Fitting a nanobody to a Fur family zinc uptake regulator

This site asks a binder to handle two kinds of chemistry side by side: greasy leucine, valine and isoleucine side chains that favor burial, and acidic groups and exposed backbone that need polar partners if water is displaced. The target is the Fur family zinc uptake regulator from Propionispora vibrioides, and the binder is a 123-residue nanobody.

Target sequence: MNEIIAFLRKKDYRITVQRKAILESLVTCGQFFSAQQVFDNVKRTYQDISFDTIYRNLNLFSAFGLLQQIHLPKGDGSVFEITEEPHPHLICLRCGKIQCVDNTLVDLTVINEALWPGFTICRYSLEFYGYCSECRDAQRLSEERKETNVCI

Starting nanobody: QVQLQESGGGLVQAGGSLRVSCAASGRTRSRHIMAWFRQAPGKEREFLAAMFLDILAKYGDSVRGRFTISRDYAKNSVDLQLDGLRPEDTAVYYCAAGPSFGGLLNPENVKYWGQGTQVTVSS

Here is the predicted structure of the unmutated complex.
């Protein structure tokens, strides 16, 4: 914790105003937010800020483990979540609803550095794509049979 | 795992102030995201505030402007300063921790709860 904060403060020496503005804008975002949402919020105050600057800072925060990047289906890009530790997500293919999964419900001990001694694992991302109960129930009530995804 | 211990509750007169503290043990240095809730008799748990690091705080509407969340790295605690207390603030105050800052607004997303500390505000 304190080491991450101290590291951010050292990096903040060079981009203090913009980084602080980006961090403060995250409070007004919902649980899951896009780089575009952050850009739109910060640009209201810092008119000259570039989207690339926003994106680079979000990636930096993700690399330090302060954000988790969540990959949306079919090239819809990514959203971010302010999180303490990575955890899996369920993503509805119809409505886009995102649900967090407790990371203790997925056994990740089968993937460890003893099995791959030439590789050091720093982080992971795990997304499950399917249908929430509401979208599944709505499809059943409409009596449409147009399921195009193979479900496991 | 993580254990949360609240302290600082008690009896206070209306209009008074109180500070409640939450110490985390176990993997305490890994707790970046912590929150406070309260539960009055006969009511559901209500979100009060959440803190990310020492720089981002979010507050529930009912307590905005009166309660202040802060992190004390020397004590390894997350504190809630309760100002302008009213009898309707009487409740058990719970410390909470979980993996998602925005997710802690919903008590169903809380991973660790403290045992609670009673705050009683007399008229």
């Amino acid at each position: 914790m304190n080491e991450i904060i101290a590291f951010l403060r050292k990096k903040d020496y060079r981009i203090t105003v913009q980084r602080k503005a980006i961090l403060e804008s995250l409070v007004t975002c919902g649980q899951f937010f896009s780089a575009q949402q952050v850009f739109d919020n910060v640009k209201r105050t810092y008119q000259d800020i570039s989207f690339d600057t926003i994106y680079r800072n979000l990636n930096l925060f993700s690399a330090f483990g302060l954000l988790q990047q969540i990959h949306l289906p079919k090239g819809d890009g990514s959203v971010f979540e302010i999180t303490e530790e990575p955890h899996p997500h369920l993503i509805c293919l119809r409505c886009g609803k995102i649900q967090c999964v407790d990371n203790t419900l997925v056994d990740l001990t089968v993937i460890n550095e003893a099995l791959w001694p030439g590789f050091t694992i720093c982080r992971y991302s795990l997304e499950f794509y399917g249908y929430c109960s509401e979208c599944r129930d709505a499809q059943r009530l409409s009596e449409e049979r147009k399921e195009t995804n193979v479900c496991i | 795992q993580v254990q949360l211990q609240e302290s600082g509750g008690g009896l206070v007169q209306a209009g008074g102030s109180l500070r409640v503290s939450c110490a985390a043990s176990g993997r305490t240095r890994s707790r970046h995201i912590m929150a406070w809730f309260r539960q009055a008799p006969g009511k559901e748990r209500e979100f009060l505030a959440a803190m990310f690091l020492d720089i981002l705080a979010k507050y529930g509407d009912s307590v905005r402007g009166r309660f202040t969340i802060s992190r004390d790295y020397a004590k390894n605690s997350v504190d809630l300063q309760l100002d302008g207390l009213r009898p309707e603030d009487t409740a058990v105050y719970y410390c909470a921790a979980g993996p998602s800052f925005g997710g802690l607004l919903n008590p169903e997303n809380v991973k660790y709860w403290g045992q609670g500390t009673q705050v009683t505000v007399s008229s």

All structures here are predicted, and all effects on binding are judged by computation rather than measured. Numbering runs sequentially along each chain, with no antibody scheme. Every swap is in the binder, and each candidate is built on and compared with the incumbent, the best design so far.

Candidate 1 combines isoleucine 33 to methionine, leucine 56 to aspartate and phenylalanine 101 to tyrosine, one in each binding loop (CDR1 to CDR3). Scoring suggests much poorer binding, with no reliable pose. In the incumbent, Ile33 and Phe101 rest on target Ile82, and Leu56 on target Leu23 and Val27. Putting a charge against that greasy pair is a plausible cost, though it is not tested alone.

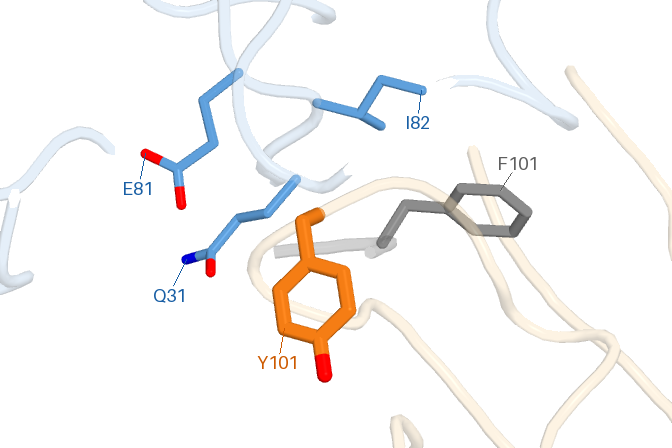
Phenylalanine 101 to tyrosine near target Gln31, Glu81 and Ile82, with the old side chain gray, the new one orange and target residues blue. Only one of the repeated predictions is pictured each time, with dashes for its possible hydrogen bonds; the description keeps to bonds found in a majority of the models.

With phenylalanine 52 to glycine, alanine 57 to serine and serine 100 to arginine, candidate 2 is expected to bind far less tightly. The complex cannot be placed with confidence. Glycine removes a CDR2 ring that covers target Leu66 and Ile82, while arginine may crowd the spot where CDR3's Ser100 hydrogen-bonds to target Gln31 and Glu81.

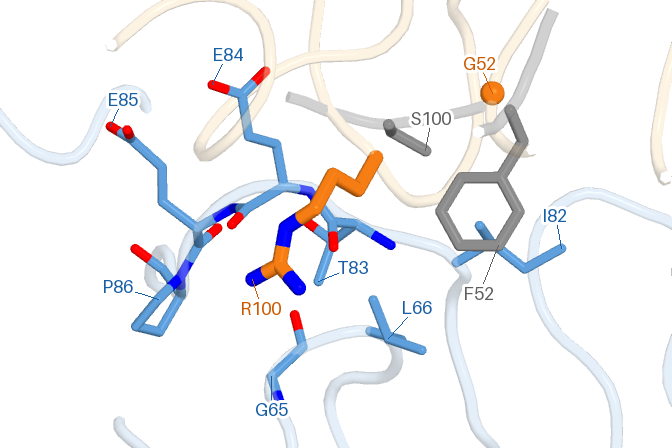
Serine 100 to arginine and phenylalanine 52 to glycine, laid onto the earlier pose near target Leu66, Ile82 and Glu84.

Introducing leucine 56 to phenylalanine in candidate 3 increases predicted affinity. The ring keeps this CDR2 position's contacts with target Leu23 and Val27 and also reaches Leu26, Leu66 and Ile82, so it probably fills the hydrophobic patch more completely. This becomes the incumbent.

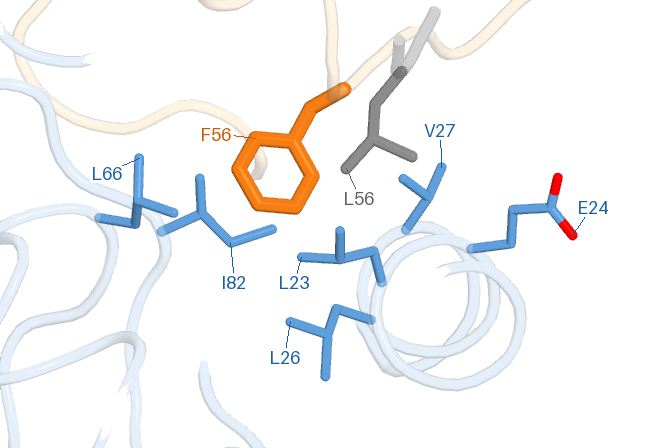
Leucine 56 to phenylalanine among target Leu23, Leu26, Val27, Leu66 and Ile82.

Scoring candidate 4, histidine 32 to arginine, suggests essentially unchanged binding. The CDR1 histidine only grazes target Glu84, whereas arginine lies against it and Leu66 and hydrogen-bonds to the backbone of Gly65 and Thr83. Binder Phe52 and Phe56 give up some packing, which may cancel the gain. The swap is not kept.

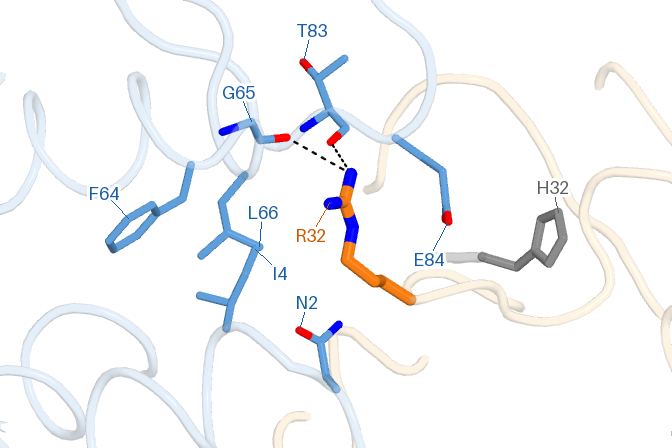
Histidine 32 to arginine near target Gly65, Thr83 and Glu84, with the old binder laid onto the new pose.

With phenylalanine 52 to leucine, leucine 53 to isoleucine and phenylalanine 101 to tyrosine, candidate 5 is expected to bind much more weakly. No dependable pose emerges. The swaps look conservative, but both original rings lie on target Ile82, and Leu53 touches target Ile4. Shape may matter here as much as greasiness.

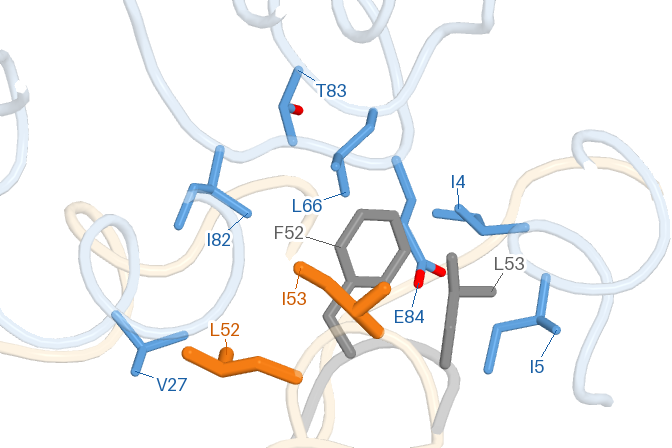
Phenylalanine 52 to leucine and leucine 53 to isoleucine near target Ile4, Leu66 and Ile82.

Introducing arginine 29 to tyrosine, phenylalanine 56 to isoleucine and glycine 98 to valine in candidate 6 sharply lowers predicted affinity. The pose is uncertain. Arg29 in CDR1 has no steady contact to lose, but branched isoleucine may fit the hydrophobic patch poorly, and valine restricts CDR3 where glycine skims target Glu84.

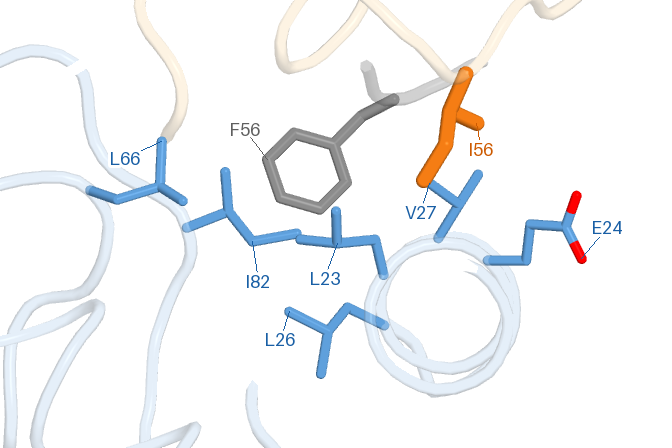
Phenylalanine 56 to isoleucine beside target Leu23, Val27 and Ile82.

Candidate 7 carries serine 30 to tyrosine, leucine 53 to glycine and lysine 111 to valine. Scoring suggests far poorer binding, and the pose shifts. Valine cannot replace CDR3's salt bridge from Lys111 to target Asp102, and glycine gives up the packing on target Ile4. The new CDR1 tyrosine merely brushes the acidic residues nearby, apparently offering little in return.

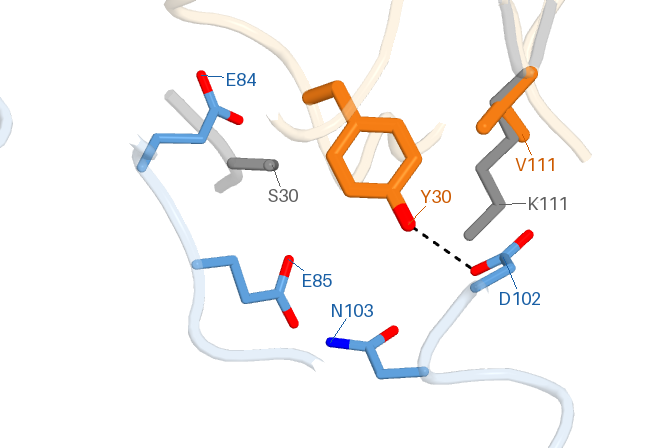
Serine 30 to tyrosine and lysine 111 to valine near target Glu84, Glu85 and Asp102, with the old binder laid onto the new pose.

With leucine 53 to alanine, lysine 58 to tyrosine and proline 99 to tyrosine, candidate 8 is expected to bind far less tightly. There is no trustworthy pose. In the incumbent, Leu53 and Lys58 of CDR2 touch target Ile4 and Val27 respectively, while Pro99 of CDR3 bonds through its backbone to target Thr83 and Glu84. Disturbing any of these could be responsible.

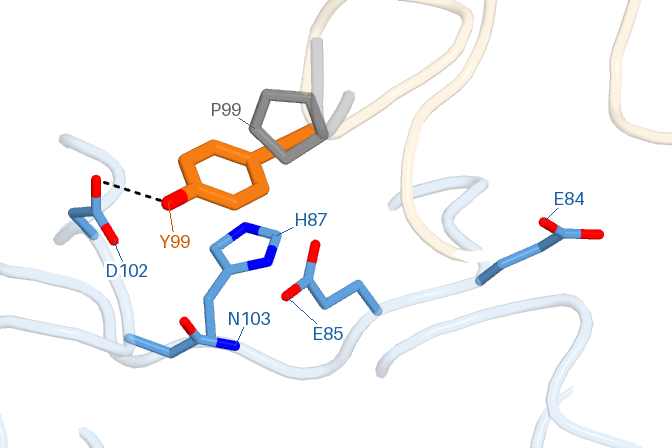
Proline 99 to tyrosine near target Glu84, Glu85 and His87.

Introducing isoleucine 33 to proline, aspartate 54 to leucine and glycine 103 to glutamate in candidate 9 greatly reduces predicted affinity. The modelled complex is unreliable. Asp54 and Gly103 make little contact, but Ile33 hydrogen-bonds through its backbone to target Glu84. Proline has no amide hydrogen to donate, making it a reasonable suspect.

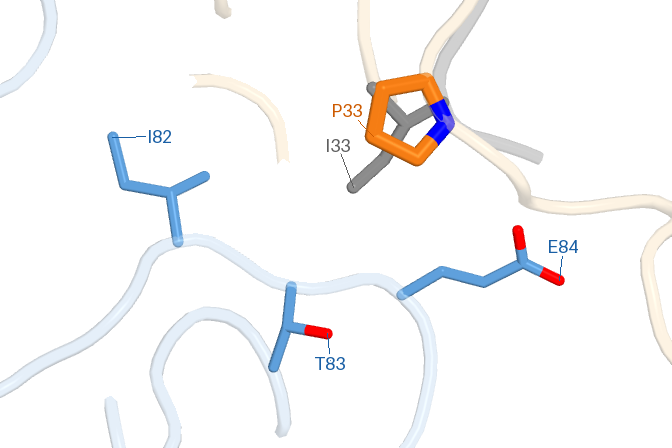
Isoleucine 33 to proline beside target Ile82, Thr83 and Glu84.

Scoring candidate 10, with arginine 29 to isoleucine, arginine 31 to leucine and phenylalanine 56 to tyrosine, suggests much weaker binding. The binder shifts, and Tyr56 retains only target Val27 from the hydrophobic patch, perhaps because its hydroxyl resists burial. In CDR1, Leu31 touches target Glu84 but cannot make arginine's hydrogen bonds to the backbone there and at Gly65. Position 29 stays out of steady contact.

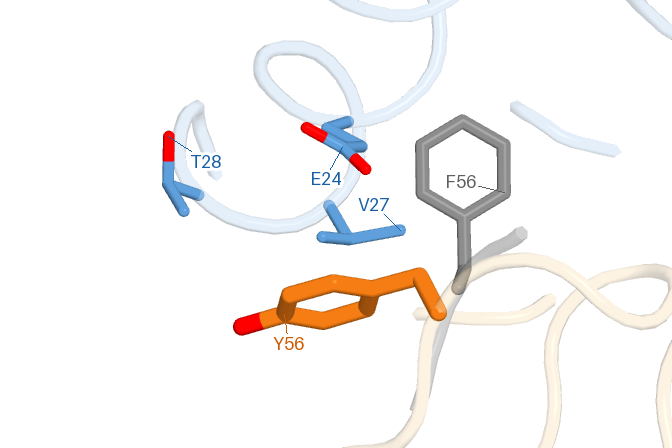
Phenylalanine 56 to tyrosine near target Glu24, Val27 and Thr28, with the old binder laid onto the new pose.

With serine 100 to glutamine, glycine 102 to serine and glycine 103 to asparagine, candidate 11 is expected to bind much less tightly. No convincing pose is found. All three enlarge CDR3 residues beside target Gln31. Glutamine may be too long to reproduce serine's hydrogen bonds to target Gln31 and Glu81, and replacing both glycines may strain the loop.

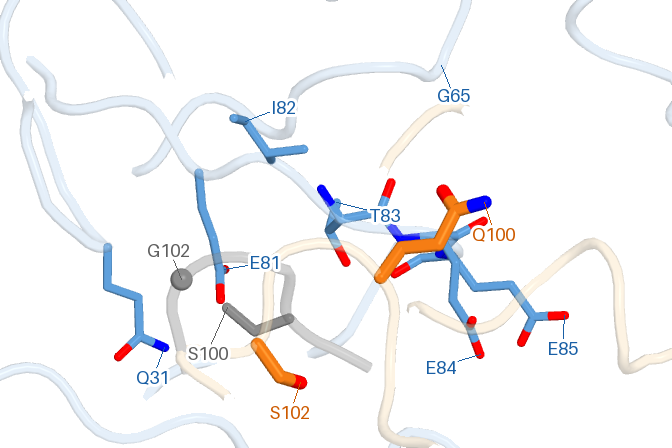
Serine 100 to glutamine and glycine 102 to serine, laid onto the earlier pose near target Gln31, Glu81 and Ile82.

Introducing arginine 31 to methionine alone, in candidate 12, cuts predicted affinity heavily. Methionine hardly reaches target Glu84, and arginine's hydrogen bonds to the backbone of target Gly65 and Glu84 disappear. Length alone seems insufficient: this acidic edge probably favors a positively charged hydrogen-bond donor, which also fits the earlier result with leucine.

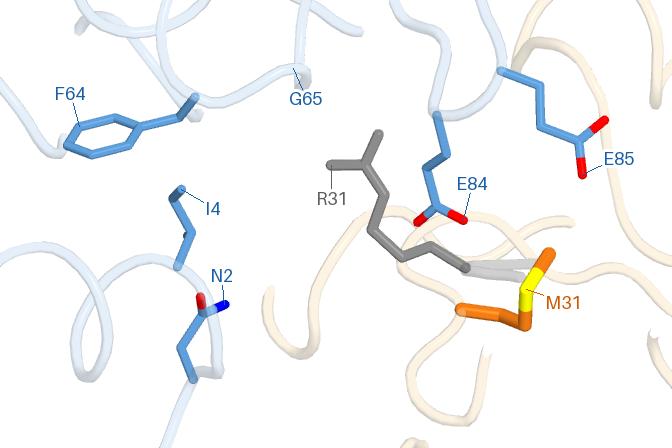
Arginine 31 to methionine near target Gly65, Glu84 and Glu85.

Scoring candidate 13, proline 99 to lysine, suggests far poorer binding. Lysine gains a salt bridge to target Glu85, but the backbone-to-backbone bond with target Glu84 and the packing on His87 are gone. An exposed salt bridge is often worth little in water, and this one probably cannot pay for the lost fit.

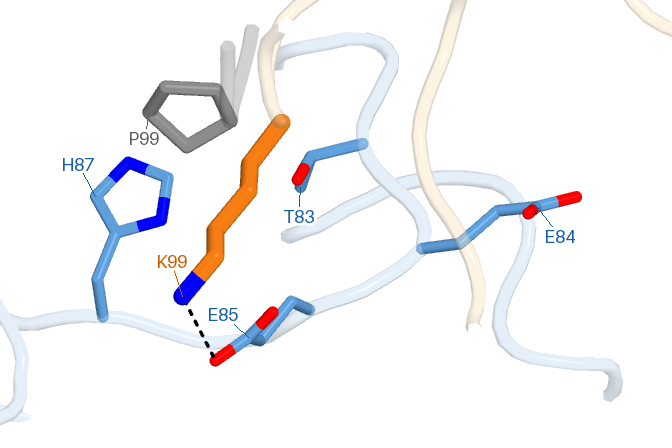
Proline 99 to lysine near target Glu84, Glu85 and His87.

With serine 30 to valine, leucine 53 to lysine and glycine 102 to isoleucine, candidate 14 is expected to bind much more weakly. Val30 scarcely touches the target, and Lys53 lies on target Glu84 instead of Ile4. Ile102 adds packing on target Val27, Gly30 and Gln31, but binder Ile33, Phe56 and Lys58 all lose contacts, so the additions may come at their neighbors' expense.

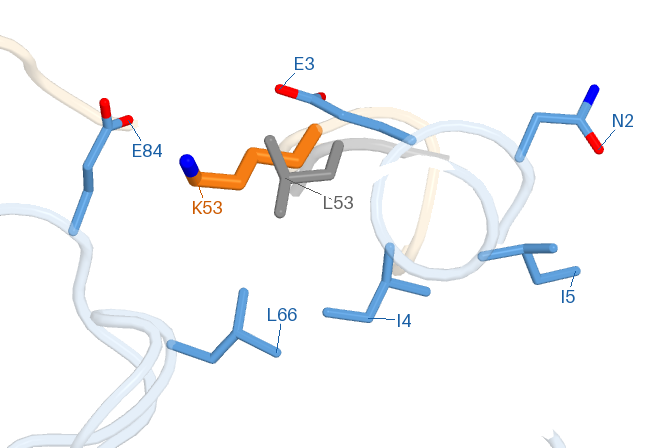
Leucine 53 to lysine near target Ile4, Leu66 and Glu84.

Introducing histidine 32 to arginine, glycine 102 to asparagine and leucine 105 to isoleucine in candidate 15 raises predicted affinity. Arg32 forms a salt bridge with target Glu84, and CDR3 position 105 remains without a steady contact. Where glycine only grazes target Gln31, Asn102 hydrogen-bonds to the backbone of target Leu26, Cys29 and Gly30. An amide suits exposed backbone at a helix end, and Arg32 alone made no real difference, so Asn102 is a likely contributor, though not an isolated one. All three swaps are carried forward.

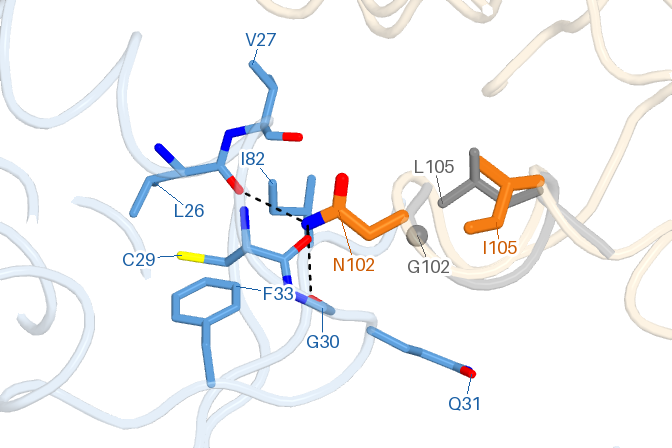
Glycine 102 to asparagine and leucine 105 to isoleucine, with target Leu26, Cys29 and Gly30.

Scoring candidate 16, with phenylalanine 56 to leucine, lysine 58 to arginine and proline 99 to asparagine, suggests better binding. Arg58 keeps lysine's hydrogen bond to the backbone of target Val27 and adds one to that of Cys29. Asn99 preserves the backbone pairing with target Glu84 that Lys99 loses, and binder Arg31 takes over the Glu84 salt bridge from Arg32. Leu56 falls back to target Leu23 and Val27, so the polar gains may outweigh reduced packing, but the swaps cannot be credited separately. This becomes the incumbent.

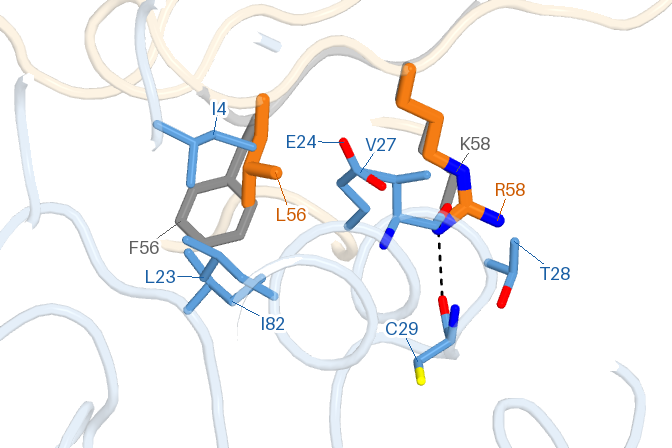
Phenylalanine 56 to leucine and lysine 58 to arginine near target Leu23, Val27 and Cys29.

Candidate 16 is the best design overall, with a confidently modelled interface and far better predicted binding than the start. Its net swaps are histidine 32 to arginine, lysine 58 to arginine, proline 99 to asparagine, glycine 102 to asparagine and leucine 105 to isoleucine.

Final nanobody: QVQLQESGGGLVQAGGSLRVSCAASGRTRSRRIMAWFRQAPGKEREFLAAMFLDILARYGDSVRGRFTISRDYAKNSVDLQLDGLRPEDTAVYYCAAGNSFNGLINPENVKYWGQGTQVTVSS

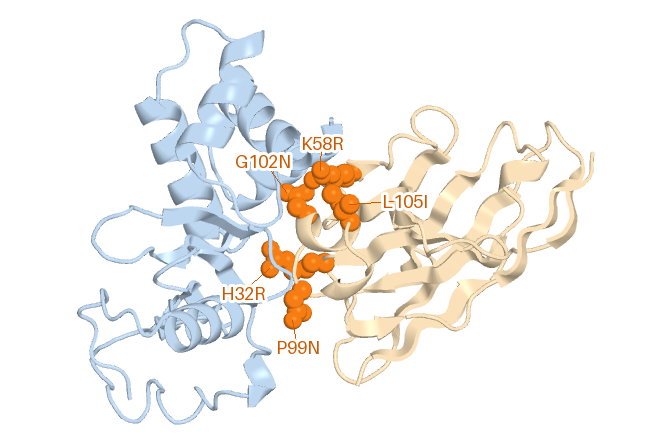
The whole final complex, target pale blue and binder pale orange, with side chains that differ from the start as orange spheres.

For this target, the predictions favor a hydrophobic center ringed by hydrogen bonds, many of them to backbone. Binder Phe52, Phe101 and leucine or phenylalanine at 56 cover target Leu23, Val27, Leu66 and Ile82, while binder Ile55 rests on target Ile4 and Phe7. Around target Glu84, they favor arginine at binder position 31, accommodate another at 32, and retain backbone bonds from Ile33 and position 99. Binder Arg58 and Asn102 supply donors for the target backbone from Leu26 to Gly30, a small Ser100 fits against target Glu81, and binder Lys111 pairs with target Asp102.

The clearest things to avoid in these predictions are losing the arginine at binder position 31 and trading backbone pairing at 99 for a surface salt bridge. Charged or hydroxyl-bearing side chains in the hydrophobic center, a smaller residue at 52, a larger one at 100 and proline at 33 also look unfavorable, though they appear only alongside other swaps.